Side-chain replacements in a minibinder against a bacterial DUF1844 protein

A phenylalanine in a loop between helices marks the binding site on this bacterial DUF1844 domain-containing protein. The rest of the site is largely helical, mixing methionines and leucines with polar side chains. The binder is a helical minibinder of 76 residues. All structures and binding outcomes here are predictions, with no measured affinities behind them.

Target sequence: MVEEKMSQSEMQFIQFVSMLSNSAMQHLGKFINPVTGKIEKSLEAAKATIDLLAMFKEKTKNNLTRREEETLNNSLANLQLNYADEAKREEEKPKGETKKSP

Starting binder: SKLSKNFMLDQFETAREMAKDVAPDDEEAKRVERKIESLFDKLENADEEEEFIIYTEIFFEMQKMFEILYKILKNS

Co-folded model of the target and the binder:
Amino acid sequence: MVEEKMSQSEMQFIQFVSMLSNSAMQHLGKFINPVTGKIEKSLEAAKATIDLLAMFKEKTKNNLTRREEETLNNSLANLQLNYADEAKREEEKPKGETKKSP
Amino acid sequence: SKLSKNFMLDQFETAREMAKDVAPDDEEAKRVERKIESLFDKLENADEEEEFIIYTEIFFEMQKMFEILYKILKNS
């Protein structure tokens, strides 16, 4: 059992989840894209990234450490809340624009 | 916003726990952790434009933390 020490694999998995989750937030227009320095909103791209993480959860079922599982589950929950919030803003925004209301 | 802040706080808590497990005495990791804490303090009074800049800075410091911890694990 390797439950006593964090492995390199566990570190890489968590970092990967973090990077994908931040990418989804960037596509929700909640974070700036650090490469371009711009807000590049795409709910379609955000949804695709969230779906990708959900697929990773399914494919890794019963094969994750406790920390890996908690990190992935928490990231998905946070992303789904942020997605729903932004999707609601899209329904309520003025016609033809994507900017946020105050 | 609150949801954006909670998202980033959750990631930081995870990174903090990992740093405690992997390198509790590493000075560079401690410095990065304190920098991230300072950035969260700045968020309390930030306007919307400042929030985007601060979140970007937190993101880069988080990547730096992960790199430090990975390097330590690889060498141990």
């Amino acid at each position: 059992m390797v439950e006593e020490k964090m492995s390199q694999s566990e570190m890489q998995f968590i970092q990967f989840v973090s990077m994908l989750s931040n990418s989804a937030m960037q596509h929700l227009g909640k974070f700036i894209n650090p490469v371009t320095g711009k807000i590049e909103k795409s709910l379609e791209a955000a949804k695709a990234t969230i779906d990708l993480l959900a697929m990773f959860k399914e494919k890794t079922k019963n094969n994750l450490t406790r920390r890996e599982e908690e990190t992935l589950n928490n990231s998905l929950a946070n992303l789904q809340l942020n997605y729903a919030d932004e999707a609601k803003r899209e329904e309520e925004k003025p016609k033809g624009e994507t900017k946020k209301s105050p | 916003s609150k949801l954006s802040k909670n998202f980033m706080l959750d990631q930081f808590e995870t990174a903090r726990e990992m740093a405690k497990d992997v390198a509790p005495d590493d000075e560079e990791a401690k410095r990065v952790e304190r920098k991230i804490e300072s950035l969260f303090d700045k968020l309390e009074n930030a306007d919307e434009e400042e929030e985007f800049i601060i979140y970007t800075e937190i993101f880069f410091e988080m990547q730096k933390m992960f790199e430090i911890l990975y390097k330590i694990l690889k060498n141990s």

The binder faces the target with its first and third helices. Each step makes one or more replacements in the working design, the best binder so far, and is compared with it. Replaced residues always belong to the binder.

1. Changing tyrosine 55 to valine, phenylalanine 60 to isoleucine, phenylalanine 66 to tryptophan and lysine 74 to leucine is predicted to diminish binding. These third-helix positions keep their target partners: Phe31, Pro34, Gln15 with Ser18, and marginally Gln8, respectively. However, binder Gln11 loses its hydrogen bond to target Asn22 and its packing on Ser18, which may outweigh new contacts with the target loop. The starting design stays.

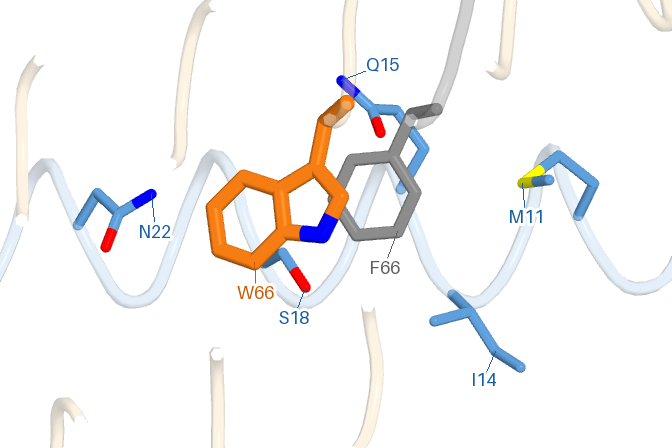
Phenylalanine 66 to tryptophan near target Gln15 and Ser18, with the old side chain gray, the new one orange and target residues blue. Only one of the repeated predictions is pictured each time, with dashes for its possible hydrogen bonds; the text counts only contacts that most of the models share.

2. Phenylalanine 7 to leucine is predicted to diminish binding sharply. The first-helix ring lies among target Ser21, Asn22, Met25, Phe31, Asn78 and Leu79, whereas the leucine variant has no reliable placement. Leucine is also hydrophobic, so the ring's size and flat shape probably matter.

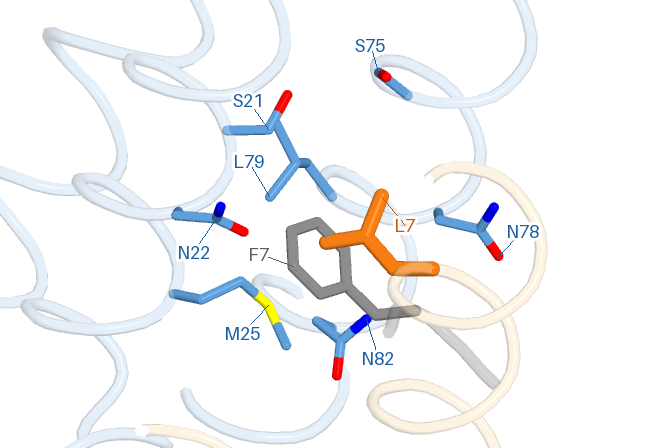
Phenylalanine 7 to leucine beside target Ser21, Met25, Asn78 and Leu79.

3. A variant with glutamate 17 to glutamine, phenylalanine 52 to serine, tyrosine 55 to phenylalanine and tyrosine 70 to phenylalanine outperforms in silico and becomes the working design. Phe70 adds target Met11 to its Gln12 contact, a good match for a nonpolar ring. Phe55 stays on target Phe31, Gln17 remains peripheral, and Ser52 only grazes the loop its predecessor packed against. Binder Ser4 gains hydrogen bonds to target Asn82, while Leu73 loses one to Gln8. No single replacement can be credited.

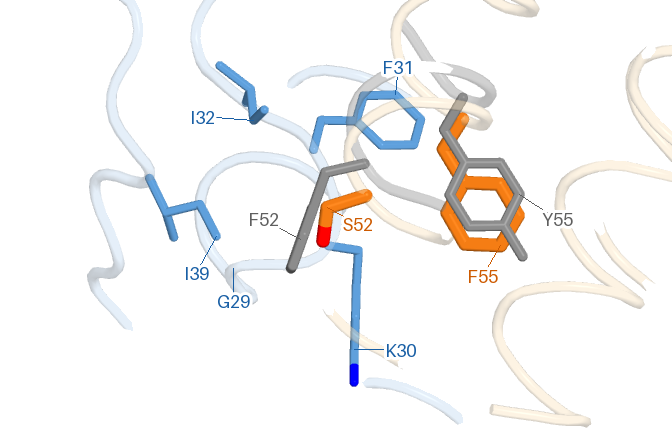
Phenylalanine 52 to serine and tyrosine 55 to phenylalanine by target Lys30, Phe31, Ile32 and Ile39.

4. Together, methionine 8 to lysine, aspartate 21 to phenylalanine and leucine 73 to tryptophan underperform badly in silico. The complex cannot be modelled with confidence, so only the old contacts offer clues. Lysine brings charge to a position packed on target Phe31, phenylalanine cannot reproduce the aspartate's bonds to target Arg67 and the Met6 backbone, and tryptophan may crowd target Gln8 and Met11.

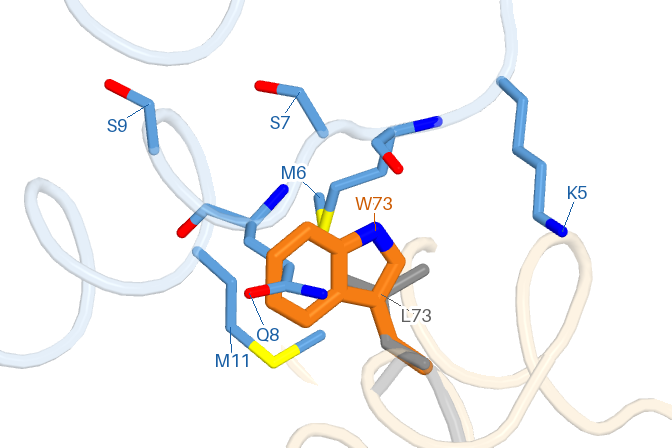
Leucine 73 to tryptophan near target Gln8 and Met11, with the variant overlaid on the earlier pose.

5. Leucine 3 to lysine, valine 22 to tryptophan, phenylalanine 55 to isoleucine and leucine 73 to glutamine are predicted to diminish binding greatly, leaving the binder's position uncertain. All alter hydrophobic contacts, which involve target Leu81, Met6, Phe31 and Met11, respectively. Added polarity, added bulk or the lost ring could each contribute.

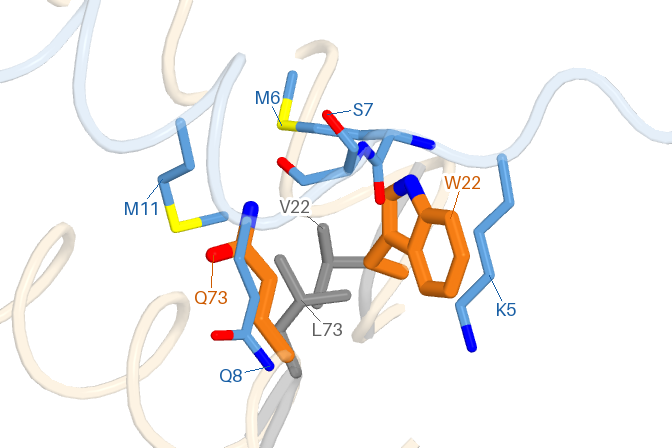
Leucine 73 to glutamine and valine 22 to tryptophan near target Met6, Gln8 and Met11, overlaid on the earlier pose.

6. With leucine 3 to histidine, aspartate 10 to asparagine, phenylalanine 70 to leucine and lysine 74 to serine, predicted binding is essentially unchanged. His3 keeps the leucine's contacts with target Leu81, Asn82 and Asp85, and Leu70 holds target Met11 while losing Gln12. Positions 10 and 74 remain at the fringe. These sites appear tolerant, but the replacements are not adopted.

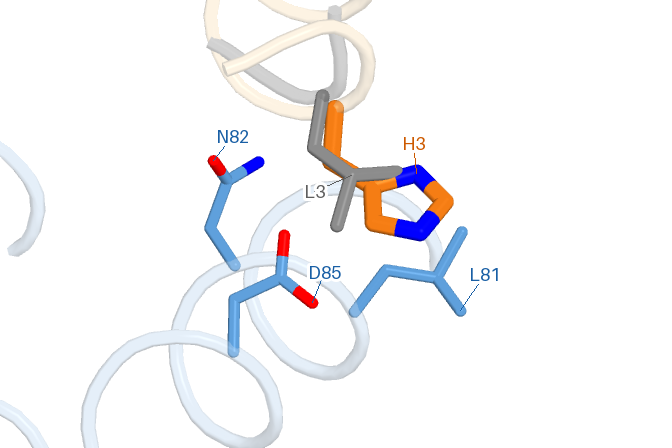
Leucine 3 to histidine beside target Leu81, Asn82 and Asp85.

7. The combination of aspartate 10 to arginine, phenylalanine 66 to isoleucine and leucine 73 to phenylalanine underperforms by a wide margin in silico. Arg10 stays peripheral, and Phe73 adds a contact with target Ser7. Ile66, however, leaves target Ser18 and hardly reaches Gln15, while binder Leu69 comes off target Met11. Looser packing along the third helix is a plausible cause.

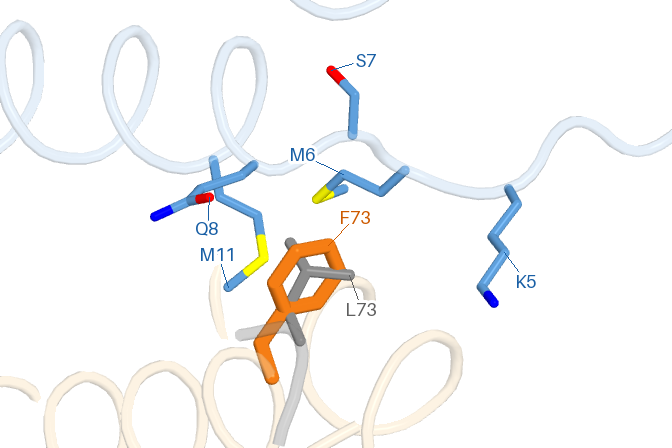
Leucine 73 to phenylalanine beside target Ser7, Gln8 and Met11.

8. Replacing glutamine 11 with leucine and leucine 69 with isoleucine is predicted to diminish binding severely. No dependable complex emerges. Leucine cannot make the glutamine's hydrogen bond to target Ser18, and isoleucine's earlier branch may fit target Met11 less well.

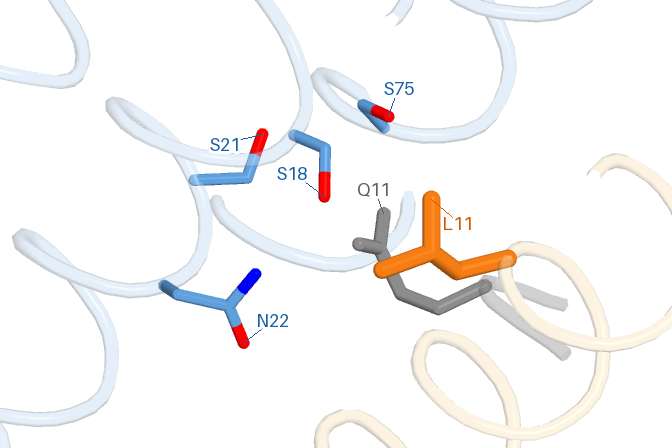
Glutamine 11 to leucine near target Ser18 and Asn22, overlaid on the earlier pose.

9. Valine 22 to threonine with phenylalanine 66 to leucine underperforms in silico. The more polar Thr22 only brushes target Met6, where valine packed, and Leu66 retains target Gln15 but not Ser18. Both changes thin the packing, so either may be responsible.

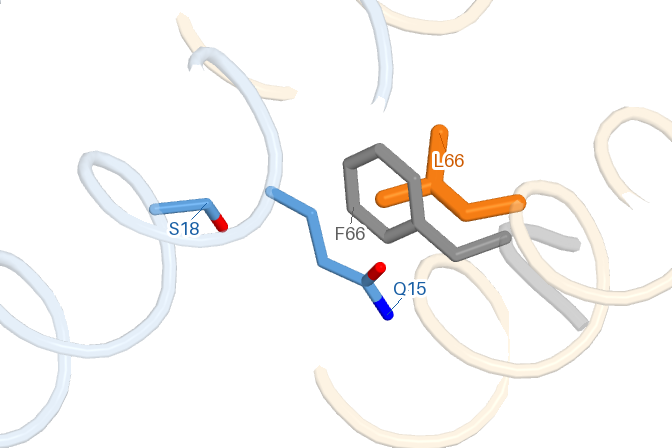
Phenylalanine 66 to leucine near target Gln15 and Ser18.

10. Phenylalanine 7 to arginine is predicted to diminish binding drastically. The variant has no well-defined position on the target. A flexible, charged chain is probably a poor substitute for a ring against target Met25 and Leu79, consistent with the shape requirement inferred from leucine.

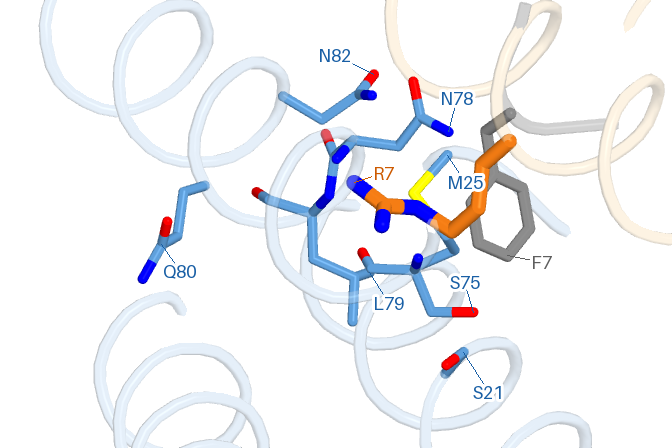
Phenylalanine 7 to arginine near target Met25, Asn78 and Leu79, overlaid on the earlier pose.

11. A design carrying serine 4 to glutamate, phenylalanine 55 to tryptophan and phenylalanine 66 to asparagine underperforms heavily in silico. Its binding mode is unresolved. Glutamate may be too large where serine bonds to target Asn82, tryptophan adds bulk against target Phe31, and asparagine removes the ring covering target Gln15 and Ser18.

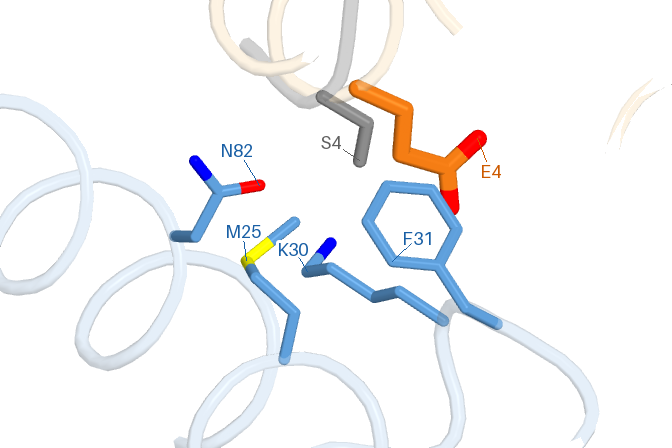
Serine 4 to glutamate near target Lys30, Phe31 and Asn82.

12. Leucine 3 to glutamate, phenylalanine 7 to valine, glutamate 48 to aspartate and phenylalanine 70 to tyrosine are predicted to diminish binding steeply, with no trustworthy arrangement of the chains. Given steps 2 and 10, the small Val7 is the likeliest cause. Glu3 also brings negative charge near target Asp85. Position 48 only skims target Arg89, and Tyr70 restores the starting residue.

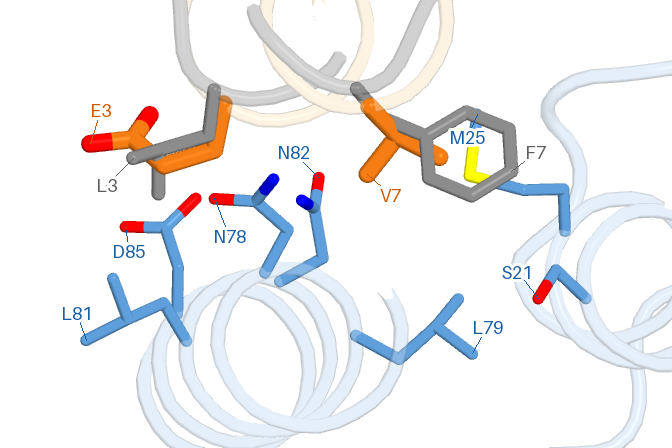
Phenylalanine 7 to valine and leucine 3 to glutamate near target Met25, Leu79, Leu81 and Asp85.

13. Glutamine 17 to aspartate is predicted to boost binding and is carried forward. The first-helix glutamine lies just within reach of target Arg67, and the aspartate makes no persistent contact, so contacts do not explain the gain. Longer-range attraction to the arginine is one possibility.

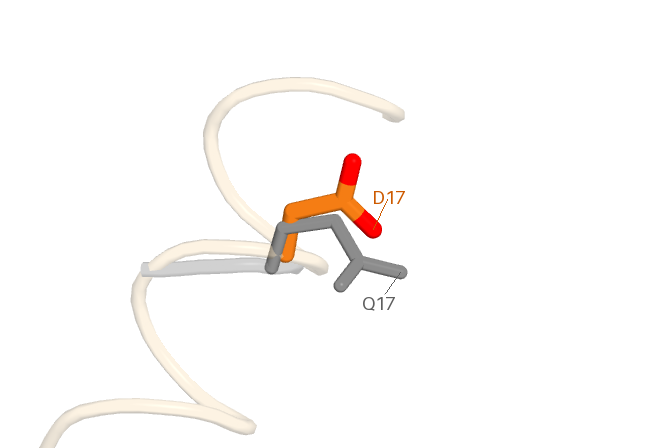
Glutamine 17 to aspartate, with no target residue near enough to draw.

14. Valine 32 to isoleucine with leucine 73 to histidine outperforms in silico, and both enter the working design. Position 32, in the second helix, stays off the interface. His73 keeps target Gln8 and Met11, adds Ser7 and hydrogen-bonds to the Met6 backbone, a bond that leucine's side chain cannot make. Target Met11 exchanges binder Leu69 for Val22. The new bond may explain the gain, although an internal effect of Ile32 cannot be excluded.

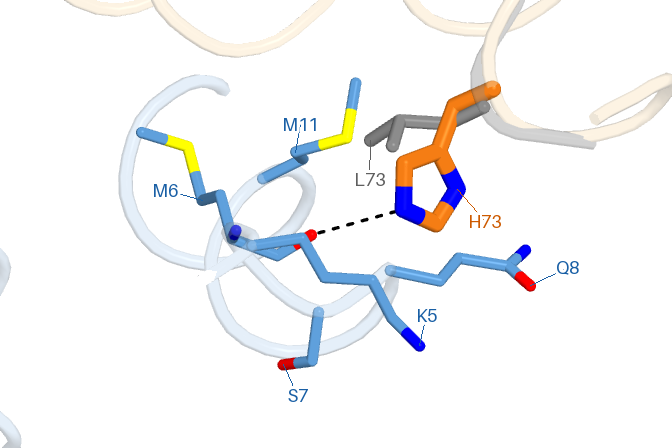
Leucine 73 to histidine beside target Met6, Ser7, Gln8 and Met11.

15. Serine 1 to glutamine, glutamate 48 to tyrosine and phenylalanine 66 to serine are predicted to diminish binding markedly. Gln1 gains hydrogen bonds to target Asp85 and Arg89, and Ser66 gains one to Gln15. These apparently cannot offset the losses: the ring's packing on target Gln15 and Ser18, the salt bridge Glu48 now makes with target Arg89, and binder Gln11's bond to target Asn22.

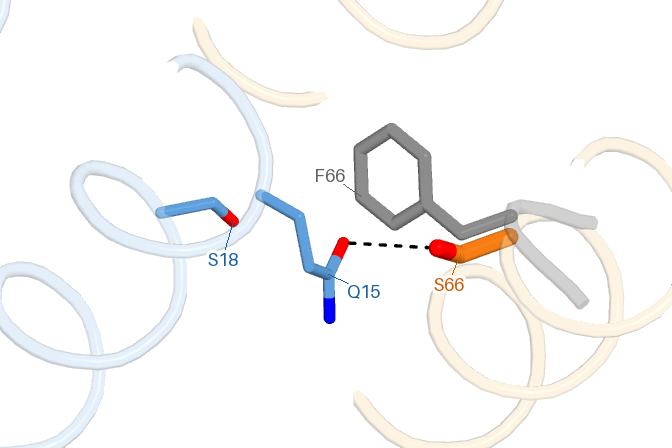
Phenylalanine 66 to serine near target Gln15 and Ser18.

16. Lysine 20 to alanine, glutamate 48 to proline and phenylalanine 59 to tyrosine leave predicted binding about level and are not retained. Position 20 makes no lasting contact, and Tyr59 keeps target Asn22 and Phe31 while losing Met19. Pro48 gives up the salt bridge to target Arg89 at no evident cost, which points toward Phe66 as the important loss in step 15.

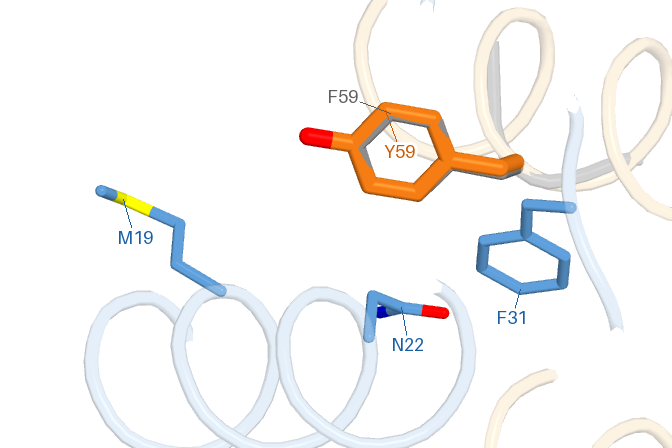
Phenylalanine 59 to tyrosine near target Met19, Asn22 and Phe31.

17. Glutamine 11 to asparagine underperforms in silico. Glutamine hydrogen-bonds to target Ser18 and Asn22, while asparagine, with the same amide on a shorter chain, scarcely meets either. The position appears to need reach as well as polarity.

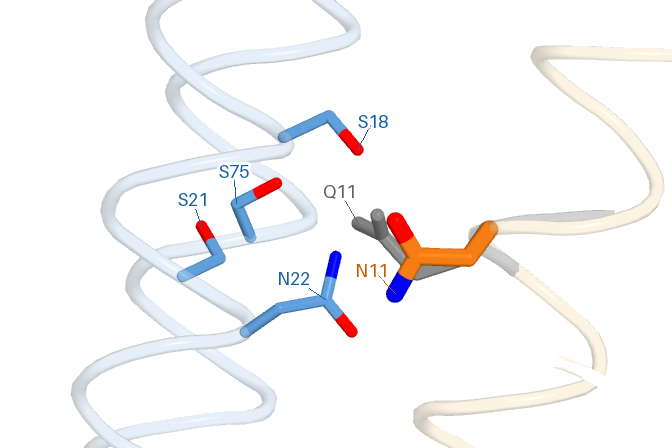
Glutamine 11 to asparagine near target Ser18 and Asn22.

18. Serine 4 to alanine, methionine 8 to phenylalanine and serine 52 to glutamine are predicted to boost binding and are kept. Ala4 loses the side-chain bond to target Asn82, retains the backbone one and packs on target Lys30. Phe8 sets a ring against target Phe31, while the longer Gln52 bonds to the target Gly29 backbone and packs on Ile39. Binder Phe55 leaves target Phe31 and Phe59 reaches Pro34. A better fit around the loop is plausible, but the contributions are not separated.

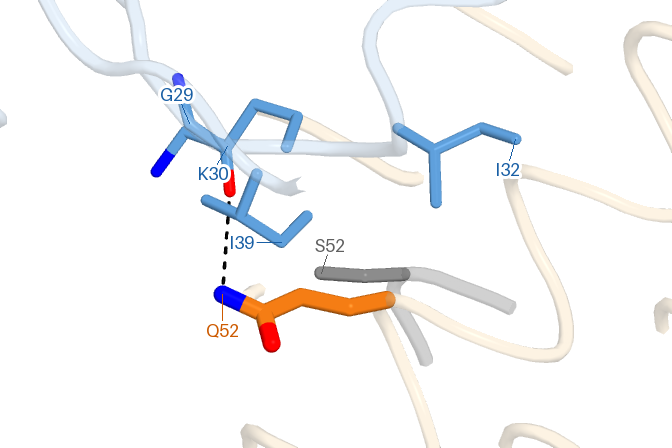
Serine 52 to glutamine beside target Gly29, Lys30, Ile32 and Ile39.

The best design comes from step 18 and includes the replacements carried forward from steps 3, 13 and 14. It far outperforms the starting binder in silico, with a confidently modelled interface.

Final binder: SKLAKNFFLDQFETARDMAKDVAPDDEEAKRIERKIESLFDKLENADEEEEQIIFTEIFFEMQKMFEILFKIHKNS

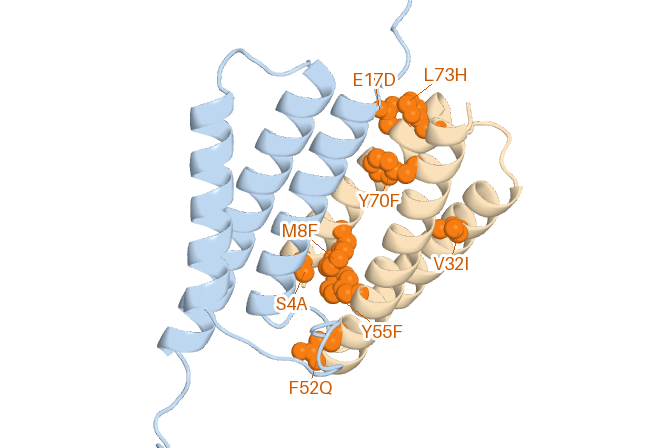
The final complex, with the target pale blue, the binder pale orange and side chains that differ from the start as orange spheres.

The predictions most clearly favor phenylalanine at binder position 7, against target Ser21, Met25, Asn78 and Leu79, and glutamine at 11, reaching target Ser18 and Asn22. Phenylalanine also appears preferred at 66, over target Ser18: every variant replacing it loses ground, although none changes it alone. Aspartate is favored over glutamine at 17, and in the final model both binder Asp17 and Asp21 form salt bridges with target Arg67.

Evidence from combined replacements supports hydrophobic cover for the target's Met6 and Met11 patch, supplied by binder Met18, Val22 and Phe70, with His73 bonding to the Met6 backbone. Around target Phe31, the best model uses binder rings at 8, 59 and 60, a small residue at 4, and Gln52 and Thr56 to bond to the loop backbone.

The predictions argue against smaller or charged residues at 7, shorter or nonpolar ones at 11, and giving up the ring at 66. Charge at 3, 4 or 8 and large aromatics at 21, 22 or 73 are also suspect, though tested only alongside other changes.